A tryptophan followed directly by two glutamates marks the helical part of the site on the target, a C-type lectin domain-containing protein from Percomorphaceae. The binder is a nanobody (VHH), and residues are numbered sequentially along each chain, not by an antibody scheme.

Target sequence: MCCFFFMADKLILIKENKTWEEALDYCRIFHRGLVSITNPYQQRWAEVRAKNASSPFVWLSLRYSCTLDLWFWVNDKLVCYEKWSREGKTEDCGRAVGMQSGGQYEWVSQRDNETYNFVCFK

Starting nanobody: EVQLVESGGGLVQAGGSLRLSCAASGFLSDNYYNYWYRQAPGKQRVVVASITKSGSLYYSNSVKGRFTISRDNAKNTVYLQMNSLKPEDTAVYYCARYDYYDYGGETHWGQGTQVTVSS

All structures and outcomes here are computational predictions, untested by experiment.

In the starting model, nanobody Y100 rests against that tryptophan, target W20. CDR2 residues S50, T52, S54 and S56 form hydrogen bonds with the target's acidic patch of E21, E22 and D25, while CDR1 residues Y33 and Y35 lie along the helix from E21 to I29. Each mutant is compared with the parent sequence, the best design up to that point. Mutations are always in the nanobody.

## Mutant 1: K53→N

K53→N in CDR2 makes the modelled interaction stronger. Lysine and asparagine both only graze target E21, so the contacts do not explain the gain. N53 is carried forward in the parent sequence.

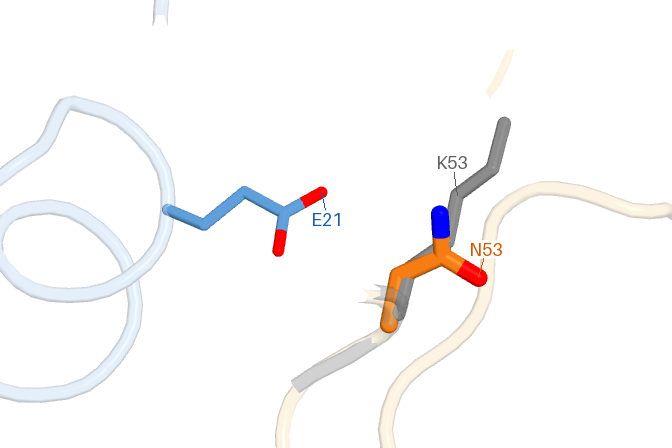
K53→N beside target E21, with the old side chain in gray, the new one in orange and the target in blue. In every panel, a dashed line is a polar contact in that particular model; only those that persist from model to model count as bonds in the text.

## Mutant 2: Y33→H + G105→E

With Y33→H + G105→E, the modelled interaction gets weaker. Histidine keeps the tyrosine's packing against target L24 and D25 but loses its contact with E21, including a hydrogen bond to the backbone. In CDR3, E105 meets target V74 and N75, where glycine has no steady contact. Either mutation could be responsible, and neither is kept.

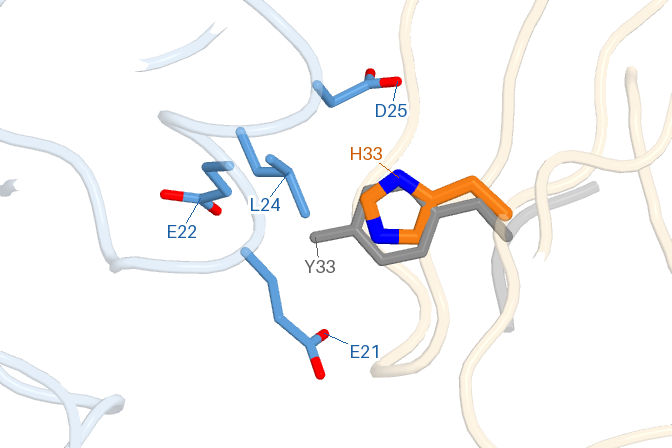
Y33→H with target E21, E22, L24 and D25.

## Mutant 3: Y33→R + Y103→R

Y33→R + Y103→R gives a far weaker modelled interaction, and the nanobody cannot be placed reliably. In the parent sequence, Y33 covers target E21, L24 and D25, and Y103 in CDR3 leans on target K77. Lost aromatic packing and a positive charge beside K77 are both plausible causes.

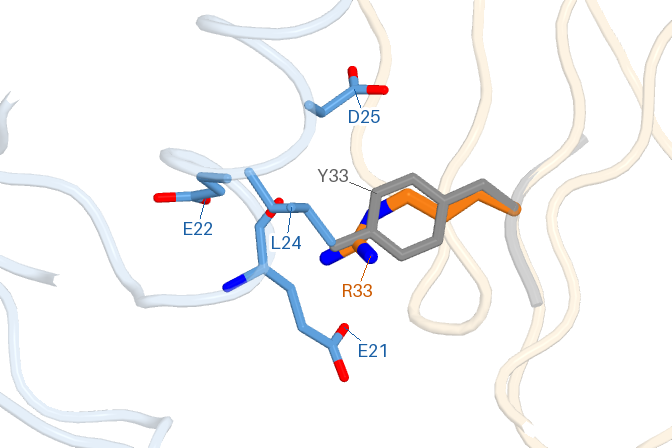
Y33→R near target E21, E22, L24 and D25.

## Mutant 4: Y33→R + S50→Y

The pair Y33→R + S50→Y also weakens the modelled interaction greatly, leaving no dependable binding geometry. The small S50 normally hydrogen-bonds to target D25, and a tyrosine may not fit there. The shared arginine at 33 is a suspect in this mutant and the previous one, despite its acidic surroundings, but it is not tested alone.

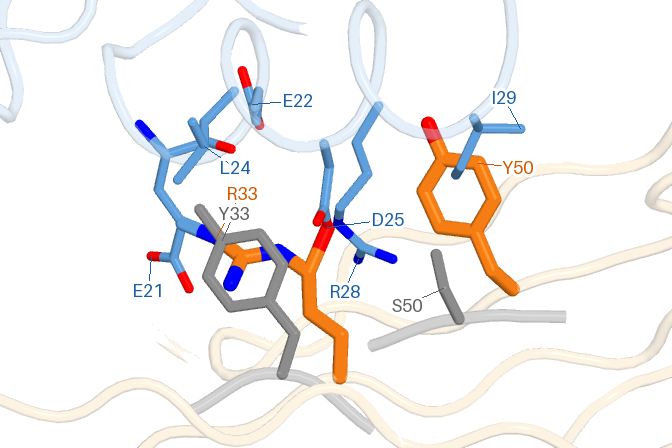
Y33→R + S50→Y with target E21, E22, L24, D25, R28 and I29.

## Mutant 5: Y100→K

After Y100→K in CDR3, the modelled interaction is much weaker. The tyrosine lies against target W20, whereas the lysine mutant yields no trustworthy arrangement of the complex. A flexible, charged chain is probably a poor substitute for a flat ring against the tryptophan, even with target E21 nearby.

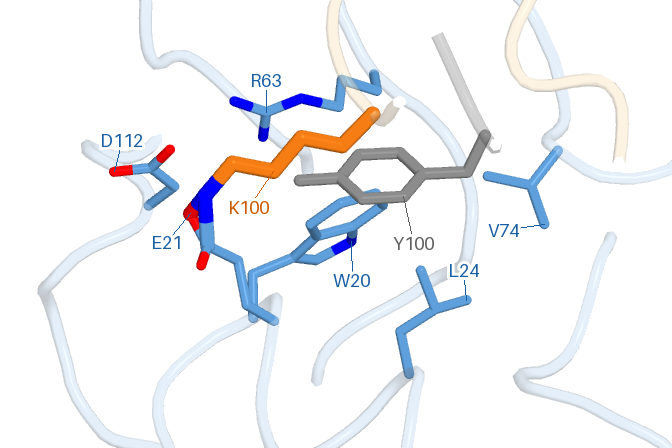
Y100→K among target residues including W20, E21, L24 and R63.

## Mutant 6: S56→D

S56→D in CDR2 weakens the modelled interaction. Serine donates a hydrogen bond to target E22. Aspartate still touches E22 but lacks that donor and brings a negative charge close to both E21 and E22, which likely outweighs a new bond from the nanobody's N53 backbone to E21.

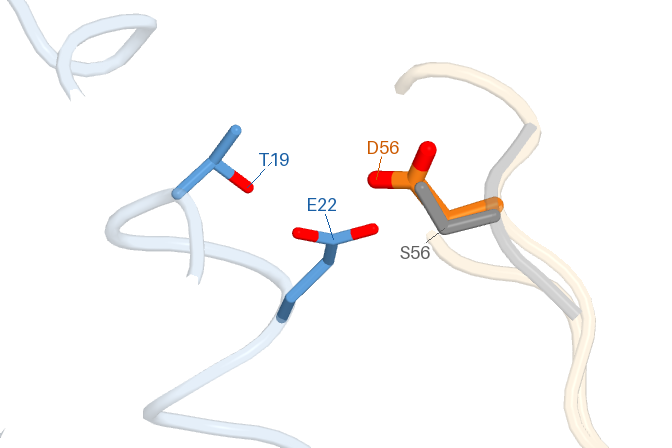
S56→D beside target T19 and E22.

## Mutant 7: N34→E + N53→K

Combining N34→E + N53→K leaves the modelled interaction far weaker. Position 34 in CDR1 has no steady target contact with either side chain, and position 53 still only brushes target E21, although nanobody T52 loses its packing there. The lysine undoes the first mutant's gain. The larger drop here suggests that E34 adds an indirect cost, which its contacts do not explain.

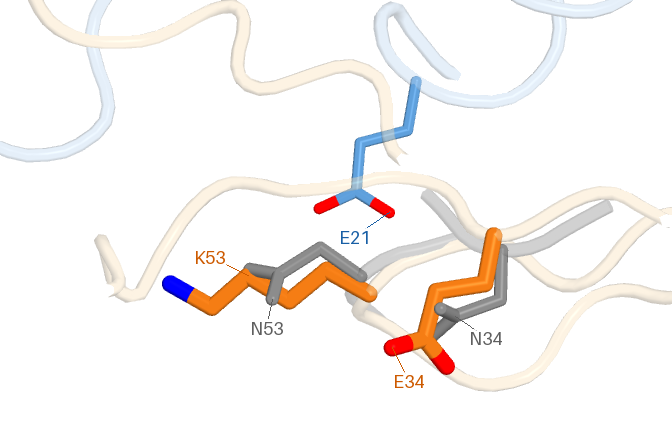
N34→E + N53→K, shown with target E21.

## Mutant 8: S54→H

S54→H in CDR2 leaves the modelled interaction essentially unchanged. Histidine preserves the serine's backbone and side-chain hydrogen bonds to target E21 and adds some packing against it, while nanobody Y98 gains contact with target L24. Keeping the hydrogen bonds seems to matter more than side-chain size. The parent sequence retains S54.

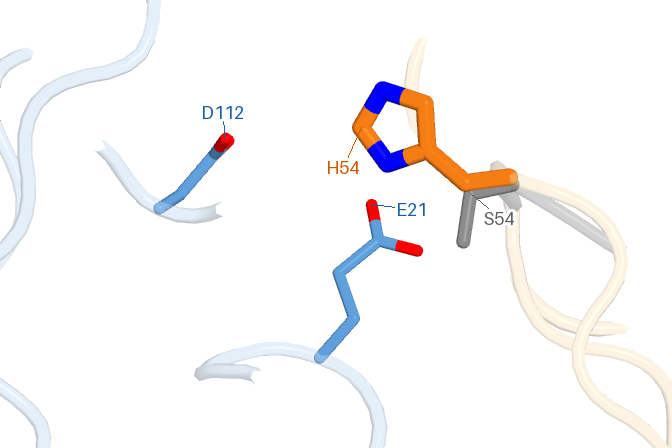
S54→H with target E21 and D112.

## Mutant 9: Y35→I

With Y35→I in CDR1, the modelled interaction becomes much weaker, and the nanobody's placement is uncertain. Y35 hydrogen-bonds to target D25 and R28 and sits against D25 and I29. Isoleucine is shorter, branched and nonpolar, so it presumably leaves these charged residues without a suitable partner.

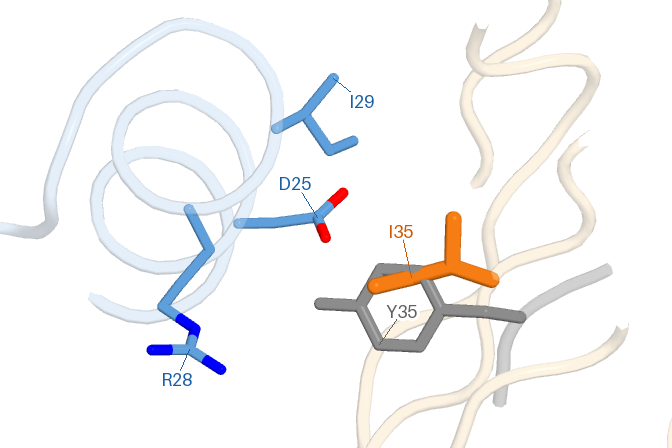
Y35→I facing target D25, R28 and I29.

## Mutant 10: Y101→G

Y101→G in CDR3 strengthens the modelled interaction. The tyrosine makes only marginal contact with target F72, as does the glycine, but nanobody Y98 now reaches target V74. Removing a bulky, little-used side chain may let the loop settle more favorably. G101 joins N53 in the parent sequence.

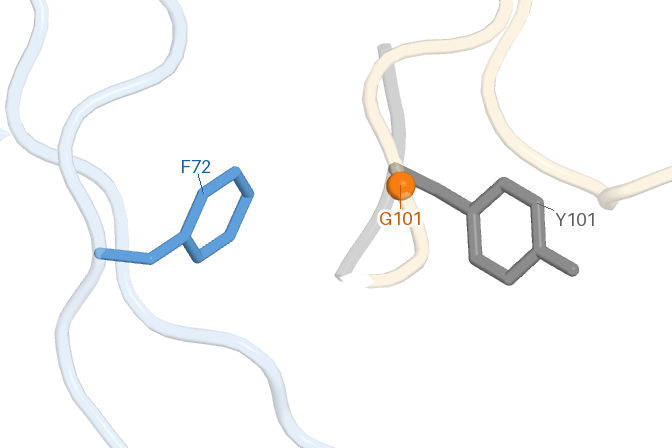
Y101→G near target F72.

## Mutant 11: S56→G

S56→G produces a weaker modelled interaction. Glycine gives up the serine's hydrogen bond and packing with target E22, and nearby nanobody T52 loses its hold on E21. New CDR3 contacts with target E21 and L68 do not make up the difference. Together with S56→D, this suggests that the position needs a neutral hydrogen-bond donor.

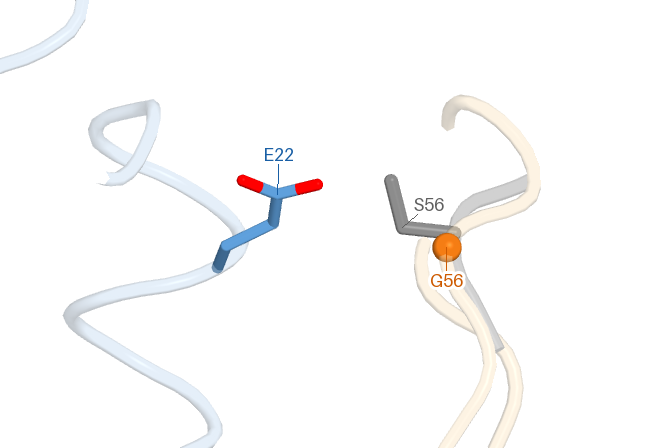
S56→G beside target E22.

## Mutant 12: N53→S

On introducing N53→S, the modelled interaction gets far weaker. Serine forms a hydrogen bond to target E21, which asparagine scarcely reaches, and nanobody Y100 also gains packing on E21. However, the adjacent T52 loses its hydrogen bond to E21 and its packing against E21 and D25. In this parent sequence, the new bond may come at the expense of how CDR2 sits as a whole.

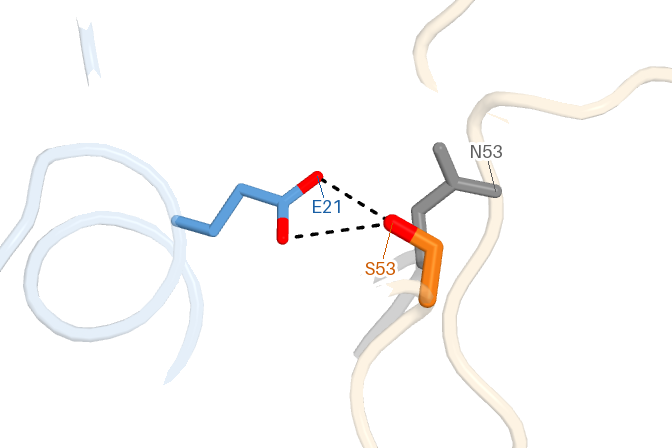
N53→S next to target E21.

## Mutant 13: Y35→L

Y35→L makes the modelled interaction weaker. Leucine only skims target D25, losing the tyrosine's hydrogen bonds to D25 and R28 and its packing along the helix. Nanobody Y33 and T52 also lose hydrogen bonds to target E21, although N31 gains one to target R63. As with isoleucine, a purely hydrophobic side chain appears ill suited to this charged spot.

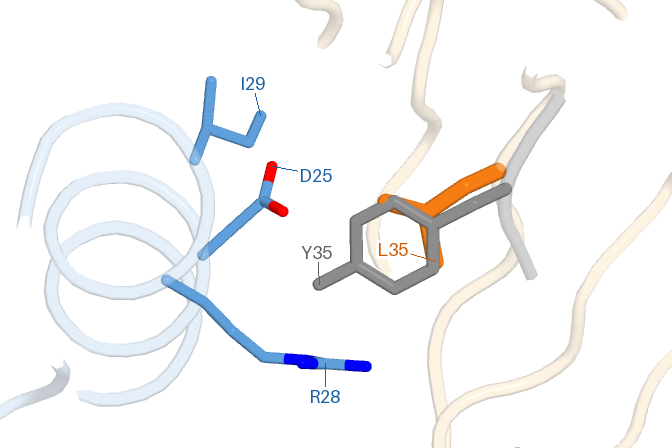
Y35→L with target D25, R28 and I29.

## Mutant 14: N53→D

For N53→D, the result is a weaker modelled interaction. Aspartate is nearly the same shape as asparagine, but it turns a glancing contact with target E21 into a close approach of like charges. Repulsion is the likely cause, echoing the aspartate at position 56.

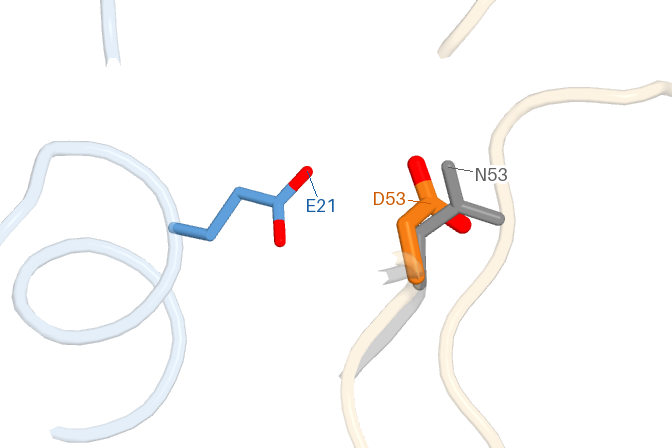
N53→D near target E21.

## Mutant 15: Y98→R

Y98→R in CDR3 sharply weakens the modelled interaction, and no reliable complex emerges. The parent tyrosine spans target L24, R28 and V74, linking the helix to a neighboring loop. Arginine probably covers the hydrophobic residues less well, and it would put a positive charge beside R28.

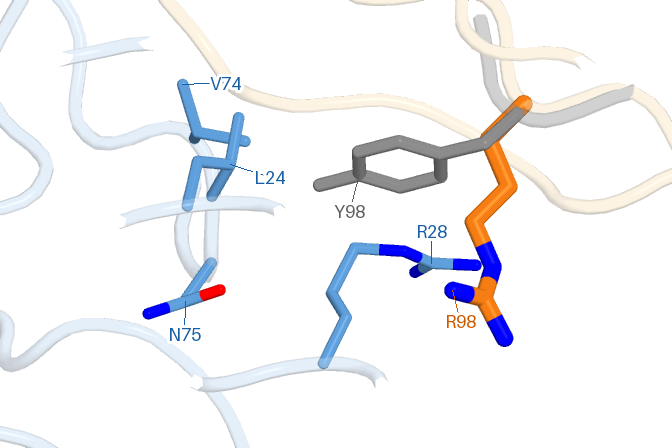
Y98→R, laid onto the parent's pose, with target L24, R28, V74 and N75.

## Mutant 16: G105→Y

With G105→Y, the modelled interaction is far weaker. In the current parent sequence, G105 forms a backbone-to-backbone hydrogen bond with target V74. Tyrosine trades this for packing against V74 and N75, and nanobody Y35 loses its packing on target R28. Glycine may permit a close approach of the main chains that a large side chain obstructs.

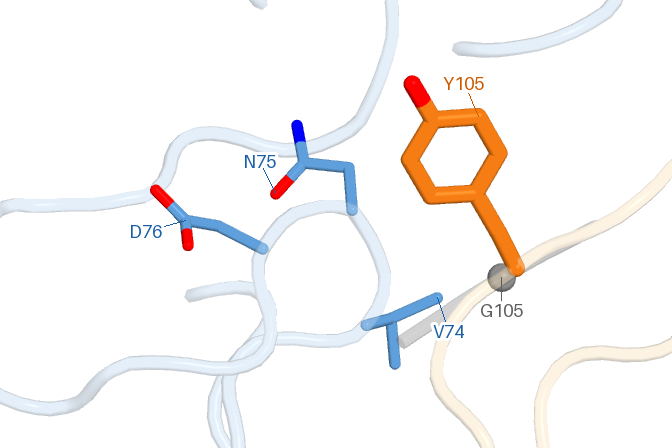
G105→Y beside target V74, N75 and D76.

## Mutant 17: Y35→Q + N53→S

Y35→Q + N53→S makes the modelled interaction stronger, and both mutations are kept. Of the tyrosine's contacts, glutamine retains only the hydrogen bond to target D25, while S53 bonds to target E21 through both backbone and side chain. Nanobody Y33 shifts its hydrogen bonding from the E21 backbone to D25 and R28, and N31 gains a bond to target R63. Nanobody T52 loses its bond to E21 and its packing on D25.

Because N53→S alone is strongly unfavorable in the same parent, Y35→Q makes the difference when S53 is present. Glutamine may keep D25 paired while making room for Y33 to take over the bond to R28. Its effect without S53 is untested.

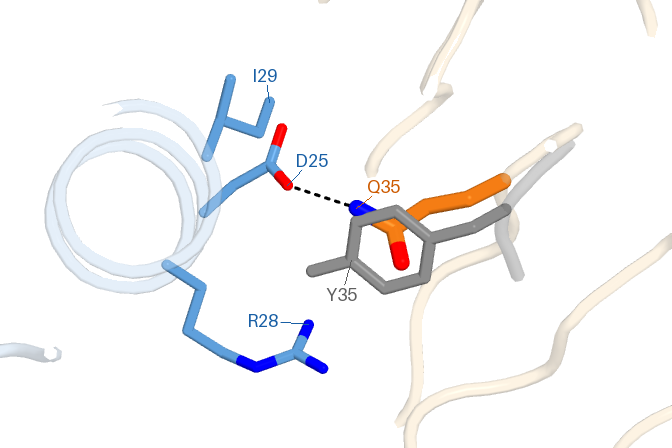
Y35→Q facing target D25, R28 and I29.

## Final design and the target's preferences

Mutant 17 is the best design overall. It differs from the start by Y35→Q + K53→S + Y101→G, its modelled interaction is far stronger, and its interface is predicted with confidence.

Final nanobody: EVQLVESGGGLVQAGGSLRLSCAASGFLSDNYYNQWYRQAPGKQRVVVASITSSGSLYYSNSVKGRFTISRDNAKNTVYLQMNSLKPEDTAVYYCARYDYGDYGGETHWGQGTQVTVSS

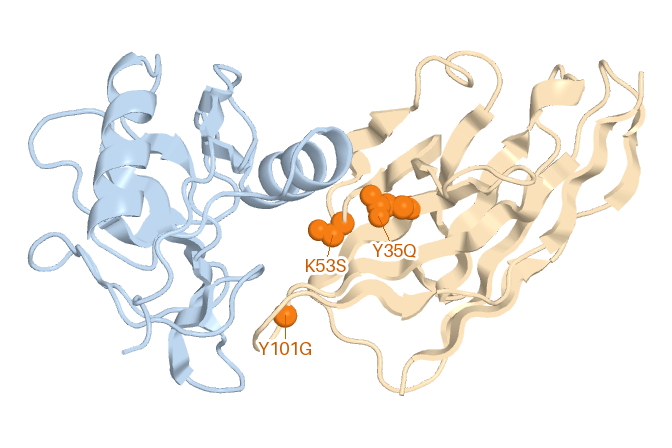
The whole final complex, with the target in pale blue, the nanobody in pale orange and side chains that differ from the start as orange spheres.

The predictions favor aromatic side chains along the target helix. Nanobody Y100 covers target W20 and its neighbors, Y98 bridges L24, R28 and V74, and Y33 lies across E21, L24 and D25. Every mutant replacing one of these tyrosines is predicted to bind more weakly, although Y33 is changed only in pairs. Nanobody V47 and Y58 cover the target's I29 and F30 patch, and T107 bonds to R28, but none of the three is varied.

At the target's acidic E21, E22 and D25, the models favor neutral hydrogen-bond donors: serine at nanobody positions 50 and 56, serine or histidine at 54, and glutamine at 35 paired with serine at 53. With tyrosine at 35, asparagine is preferred at 53, so these two positions are best judged together. In CDR3, glycine is favored at 101, where a ring contributes little contact, and at 105, where the backbone meets target V74.

The predictions argue against acidic residues at 53 or 56, aliphatic ones at 35 and bulk at 105. They also argue against exchanging the packing tyrosines for lysine or arginine, however inviting the target's negative charges appear.